# Shaping a Minibinder Against a Bacterial CN Hydrolase Domain

The starting design is a 64-residue minibinder with three helices, set against a bacterial CN hydrolase domain-containing protein. All structures and changes in binding described here are computed for each variant, not measured.

Target sequence: MSYRAVSVRNPHYRCQSVKPKSRDMSKNEDLQQFDTIGFRQIKVGAISTKPRKWDKWWNVEQLERDFRRTAQRGVRLAVAPEGFVEGYVVNEVLEDPSLAPQLLDIAEPLTGPSVSRFRELARDLGICLVFGLAERRGTDVYNCAVFVDDTGKIRGAHRKSYFAEGAHKAWYFNRAGDRLRAFDTPLGRAGIVICAERWNPAIVRSLVLDGAQMILIPSFGSRARAQNETVVARARENGVPIVEANVGVNLIVSRGEVAAYHWGCGALTVATIDVPDMPSSRTARAAERSFLATRTAILAQRAKTTISNYGKRCVRPPRP

Starting binder sequence: YKELDPEDVADKLFEIEVLYNKGLINKKQVREKFEEWVKEVSPNYSKEEIEEIYELYKDMMDYI

Folding the sequences together gives this model.
Amino acid sequence: MSYRAVSVRNPHYRCQSVKPKSRDMSKNEDLQQFDTIGFRQIKVGAISTKPRKWDKWWNVEQLERDFRRTAQRGVRLAVAPEGFVEGYVVNEVLEDPSLAPQLLDIAEPLTGPSVSRFRELARDLGICLVFGLAERRGTDVYNCAVFVDDTGKIRGAHRKSYFAEGAHKAWYFNRAGDRLRAFDTPLGRAGIVICAERWNPAIVRSLVLDGAQMILIPSFGSRARAQNETVVARARENGVPIVEANVGVNLIVSRGEVAAYHWGCGALTVATIDVPDMPSSRTARAAERSFLATRTAILAQRAKTTISNYGKRCVRPPRP
Amino acid sequence: YKELDPEDVADKLFEIEVLYNKGLINKKQVREKFEEWVKEVSPNYSKEEIEEIYELYKDMMDYI
């Protein structure tokens, strides 16, 4: 279907597929790096459901329903949005620092009940799952996304390492991760990029140098067209498919072209992606080190802007 | 009277959000710039309708 039926006042109305917005690249290749490379075709799904802020168990149950529905579409992999388990509450804590204890309470370790439920679900459905949560480690909270394979095994967990709001040593939340690592899955080697990380080309590049054959993007971000263009650019410049599950926008890119796109909350977007067989570089650590060295100043500057705009820092309330 | 395109609304809010994140405008000015834009492109929207649209989209902005 080529027409969208979404009202500006009801953006949660069911959104129909829009025709792919990418340029035709199928024969416009100068020495196409893929002309001599085999591909594996994998059916994948992306979920654009909006979670409820602070309502962990409703969110977990809703995502279990969405994963089951997506599995019924015959996918091998389903990707869900950033921060889904807790509802993505960074902005709420920035607005009201007294909510920081609530964030610490709702966050879970990766051994926690939410991840355990999704591990069982992946095994029961026989598909790979990717989902986001606030990951607790002691008194720190990371923005984390987890890849669980079709046997219920965790294959990778990425801690967001690059934030639109910045990072500050006095904050409990959105602690920056310090690794850009691809990981092996039954579907090939994968990398996870979370939301705002899509905007820094060094991040996807570092994962591809670490052997990623596909990039998975859980997100709770803008629904603007510029975001779609950036994701397509990341796929094209690195020669890998990308599956983005953003609250309110799903985008699946294969061979540098949009394979499927849905605008609006609550969509299940399914497409076949071409995963290249080509082995990736084994020299990723230099790229990772360069990114980490560069990002520190950027995150500090963004935090200054955030503090100026909100006039506060996230601190624990005094104890009664 | 032409209803706004939801993707145009998202695009405009992103542009405004970039200004906010650079520190060039404050949070009150985000709302003001959005209202100004809506009045420019579809002047029949009321202030109340513009606020409703803003609130529906605000939650899904990155707010950086």

The binder rests mainly on its first and third helices. In the first, Glu7, Asp8 and Asp11 form salt bridges with the target's Arg225, while Ala10 lies against target Arg223 and Phe14 against target Trp199. In the third, Met60 also meets Arg223, and Asp59 pairs with target Lys50 and Lys53. From the second helix, Lys27 reaches target Glu95.

## The middle of the first helix

The first candidate changes binder alanine 10 to phenylalanine. Its predicted affinity, compared with that of the starting design, is lower. Alanine sets a single methyl group against target Arg223, whereas the variant cannot be placed reliably on the target. A plausible inference is that the ring needs more room than the site offers.

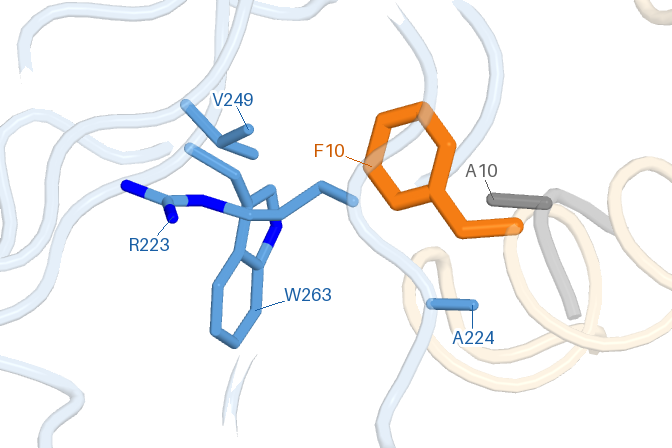
Alanine 10 to phenylalanine, with the old side chain gray, the new one orange, and target Arg223, Ala224, Val249 and Trp263 blue. Only one of the repeated predictions is pictured each time, with dashes for its possible hydrogen bonds; the text goes by what most predictions agree on, which may be fewer bonds.

Once alanine 10 to proline is in the sequence instead, affinity is expected to be far lower. Again the contact with target Arg223 gives way to an uncertain complex. Proline is larger than alanine and lacks the amide hydrogen that a helix uses, so it may distort the backbone as well as crowd the site.

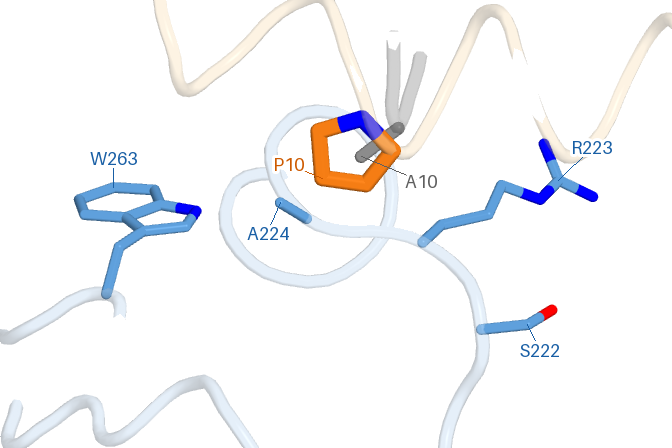
Alanine 10 to proline, beside target Ser222, Arg223, Ala224 and Trp263.

If aspartate 11 to alanine is applied to the binder, predicted binding goes down sharply. Aspartate packs against target Ala224 and Arg225, and holds the arginine by both a salt bridge and a hydrogen bond to its backbone. A methyl group can form neither bond, which may explain why no dependable binding arrangement emerges. The starting design remains the running best.

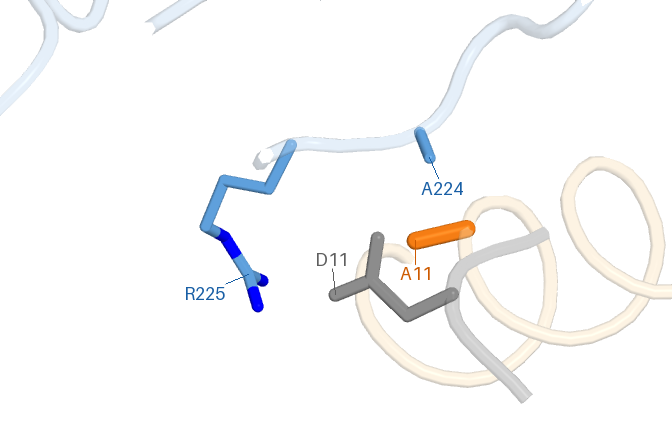
Aspartate 11 to alanine, next to target Ala224 and Arg225.

## The end of the third helix

The substitution of binder methionine 60 to phenylalanine greatly enhances modelled affinity. Methionine touches only target Arg223. Phenylalanine keeps that partner, adds Lys50, Phe220, Val247 and Cys265, and forms a main-chain hydrogen bond with the backbone of target Ser222.

The binder also shifts, bringing its Asp59 against target Phe220 and its Asp62 against Ser222, while giving up contacts at target Ala224 and Val8. The broad, rigid ring probably suits these nonpolar surfaces, although the repositioning may contribute too. This candidate becomes the running best.

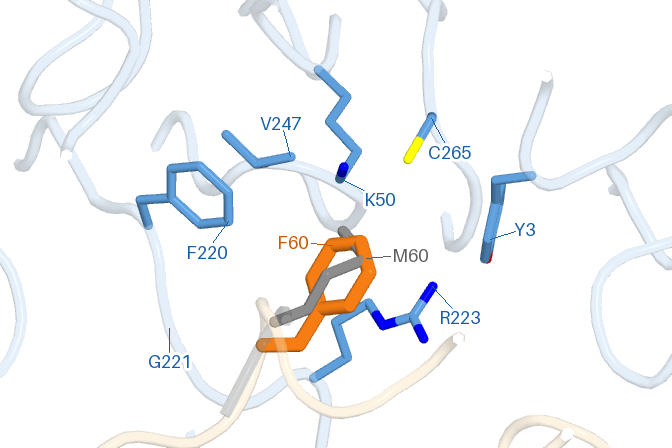
Methionine 60 to phenylalanine, among target residues including Lys50, Phe220, Arg223, Val247 and Cys265.

## The second helix and its adjoining loop

The next candidate changes binder valine 41 to isoleucine, and its computed affinity seems about the same as that of the running best. Neither side chain makes lasting contact with the target, so the extra carbon has no evident partner there. Valine stays.

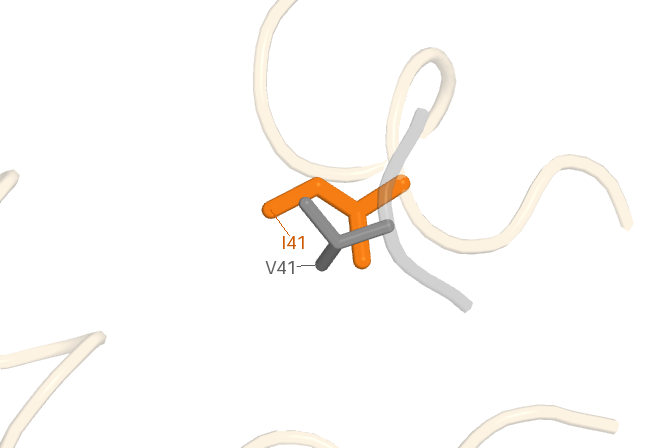
Valine 41 to isoleucine, with no target residue near enough to be drawn.

Once tyrosine 45 to arginine is in the binder, predicted affinity is much lower. This loop tyrosine only grazes target Arg9, and the variant has no trustworthy placement. Repulsion between the arginines or a disturbed loop could be responsible, but so faint a contact does not itself explain the size of the loss.

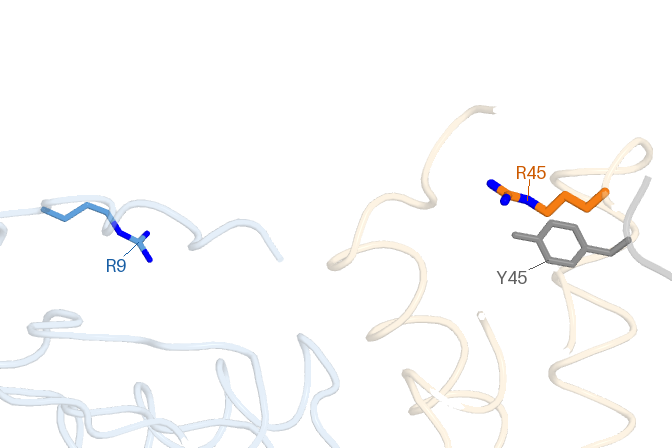
Tyrosine 45 to arginine, near target Arg9.

## The first helix beside target Arg223 and Trp263

If alanine 10 to methionine is applied to the running best, binding is predicted to fall steeply. Alanine still rests on target Arg223 in the shifted complex, but with methionine the binder's position is unresolved. Flexibility apparently does not make up for added bulk.

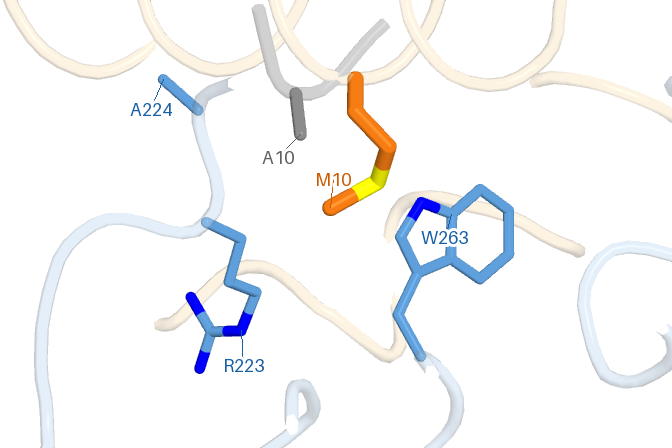
Alanine 10 to methionine, with target Arg223, Ala224 and Trp263.

The alanine 10 to tyrosine substitution greatly reduces computed affinity. No convincing arrangement replaces the one with alanine against target Arg223. Phenylalanine, proline, methionine and tyrosine differ in chemistry but all exceed alanine in size, which suggests that this helix must approach the target closely.

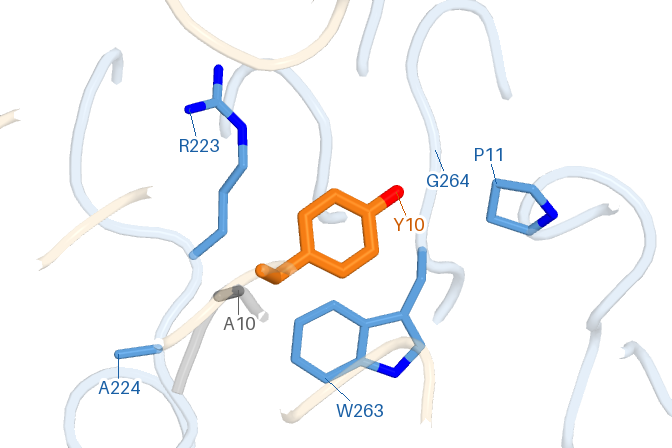
Alanine 10 to tyrosine, among target Pro11, Arg223, Ala224, Trp263 and Gly264.

Once proline 6 to leucine is introduced into the binder, the modelled interaction weakens. Proline lies against target Trp263; leucine retains that contact and reaches target Val8 and Asn10 as the binder moves. Wider contact therefore need not mean a better fit. Proline often suits the first turn of a helix and may help set its geometry here, and it is retained.

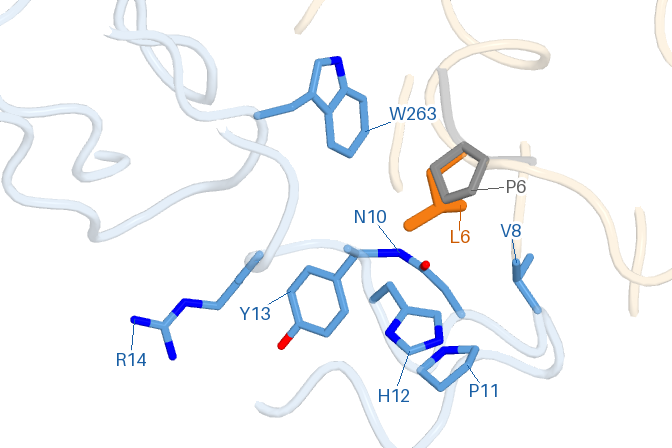
Proline 6 to leucine, with target residues including Val8, Asn10 and Trp263.

## The amino terminus and the third helix

One candidate combines binder tyrosine 1 to methionine with tyrosine 57 to phenylalanine. Its predicted affinity, compared with that of the running best, is higher. Position 1 has no stable target contact before or after, and position 57 loses its packing against target Arg223.

The binder nevertheless resettles. Its Ala10 and Leu56 gain contact with target Trp263, and its Asp59 moves away from the like-charged target Glu92 and forms a salt bridge with Arg223. These gains plausibly outweigh some lost packing at target Phe220 and Lys50. Neither substitution can be credited alone, and both are carried forward.

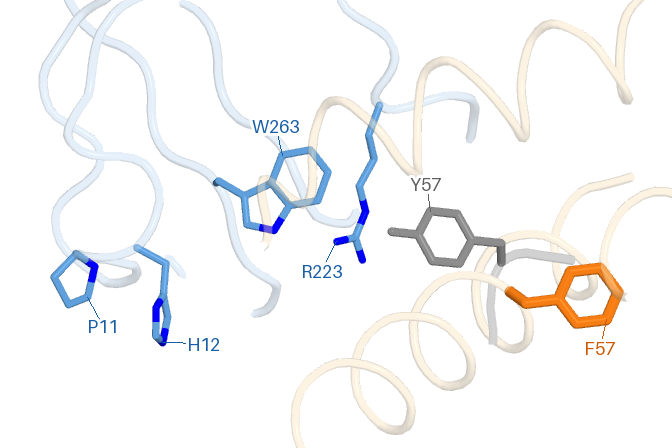
Tyrosine 57 to phenylalanine, with target Pro11, His12, Arg223 and Trp263.

## Charged positions across the three helices

Once lysine 27 to tryptophan is in the binder, affinity is expected to be lower. Lysine pairs with target Glu95 and leans on Tyr310. Tryptophan packs against target Asn309 and Tyr310 but cannot supply the charge. The binder also shifts, undoing the recent gains at its Ala10, Leu56 and Asp59, so the cost may extend beyond the local salt bridge.

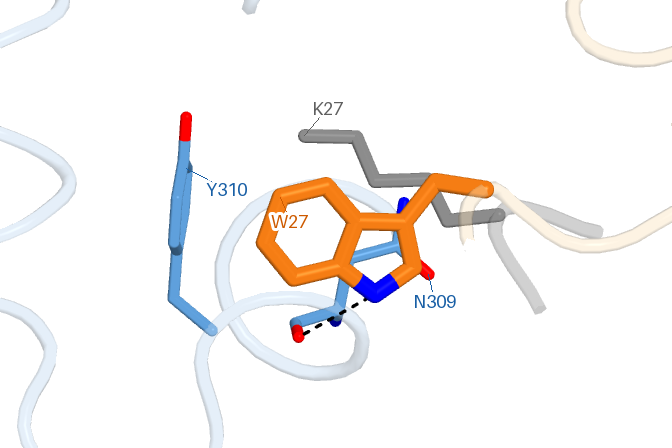
Lysine 27 to tryptophan, near target Asn309 and Tyr310, with the old binder laid onto the new pose.

If aspartate 11 to leucine and leucine 56 to valine are applied together to the binder, predicted binding drops greatly. Beforehand, Asp11 grips target Arg225 and Leu56 touches target Trp263; afterward, the complex is too uncertain to assign contacts. The earlier alanine at position 11 points to the missing carboxylate as a likely cause, though the shorter valine may share the blame. Neither substitution is kept.

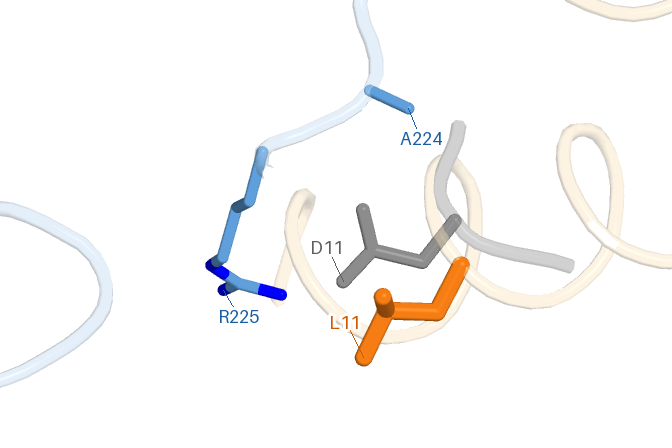
Aspartate 11 to leucine, beside target Ala224 and Arg225, with the variant laid onto the earlier design's pose.

The substitution of binder glutamate 49 to glutamine enhances computed affinity. Although Glu49 pairs with target Arg9 in the starting design, it has no persistent partner in the running best, and glutamine finds none either. A negative charge disappears with little change in shape, but the contacts do not explain the gain. This candidate becomes the running best.

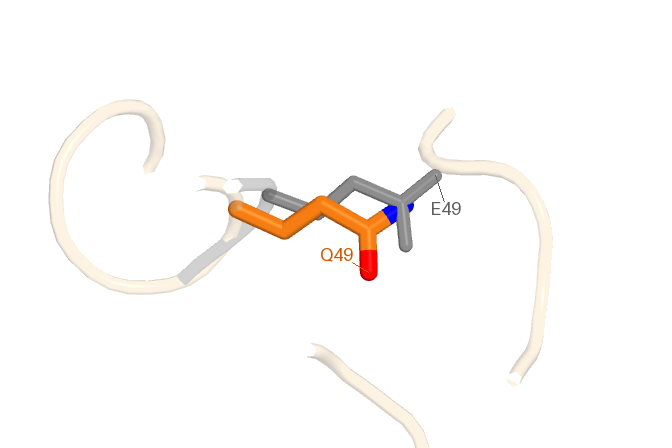
Glutamate 49 to glutamine, with no target residue close enough to appear.

Once glutamate 7 to valine is introduced, the predicted interaction between binder and target weakens. Valine preserves the packing against target Arg225 and Trp263 but loses the salt bridge to Arg225 and the hydrogen bond to target Tyr261. Farther away, binder Tyr20 no longer packs against target Asn309. Nonpolar contact alone appears insufficient at position 7, and glutamate stays.

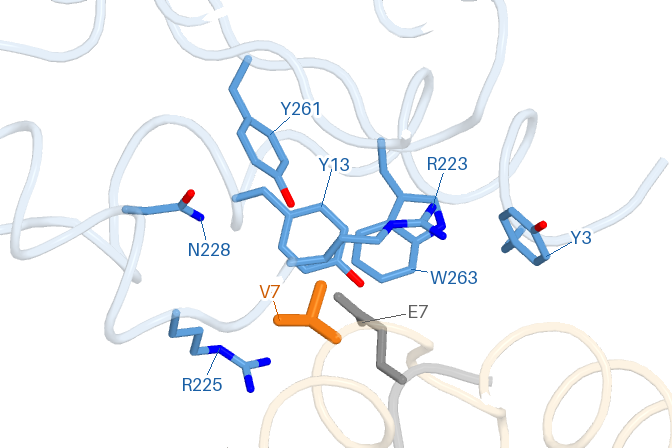
Glutamate 7 to valine, among target residues including Arg225, Tyr261 and Trp263.

## The interface as a whole

The best design overall carries tyrosine 1 to methionine, glutamate 49 to glutamine, tyrosine 57 to phenylalanine and methionine 60 to phenylalanine. It is predicted to bind far better than the starting design, with a confidently modelled interface.

Final binder sequence: MKELDPEDVADKLFEIEVLYNKGLINKKQVREKFEEWVKEVSPNYSKEQIEEIYELFKDFMDYI

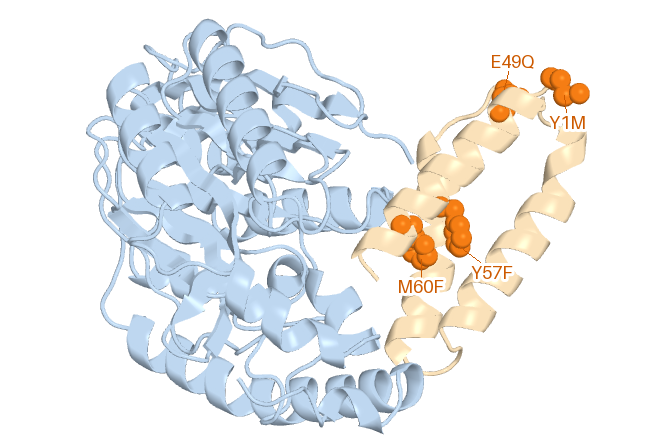
The final complex, with the target pale blue, the binder pale orange and the side chains that differ from the start as orange spheres.

The predictions favor an acidic patch facing target Arg225, formed by binder Asp5, Glu7, Asp8 and Asp11, with direct support from substitutions at positions 7 and 11. Nearby, they favor proline at 6 against target Trp263 and a small alanine at 10 against Arg223 and Trp263. Binder Phe14 and Leu56 add nonpolar packing, while Tyr20 and Lys27 form hydrogen bonds in the region of target Asn309 and Tyr310.

At the carboxyl end, binder Asp59 and Asp62 pair with target Lys50, and the aromatic Tyr63 lies against target Phe220. Phenylalanine is preferred to methionine at 60, although its initial contacts do not persist in the final model. The predictions argue against bulk or proline at 10, nonpolar replacements at 7 and 11, leucine at 6, tryptophan at 27 and arginine at 45.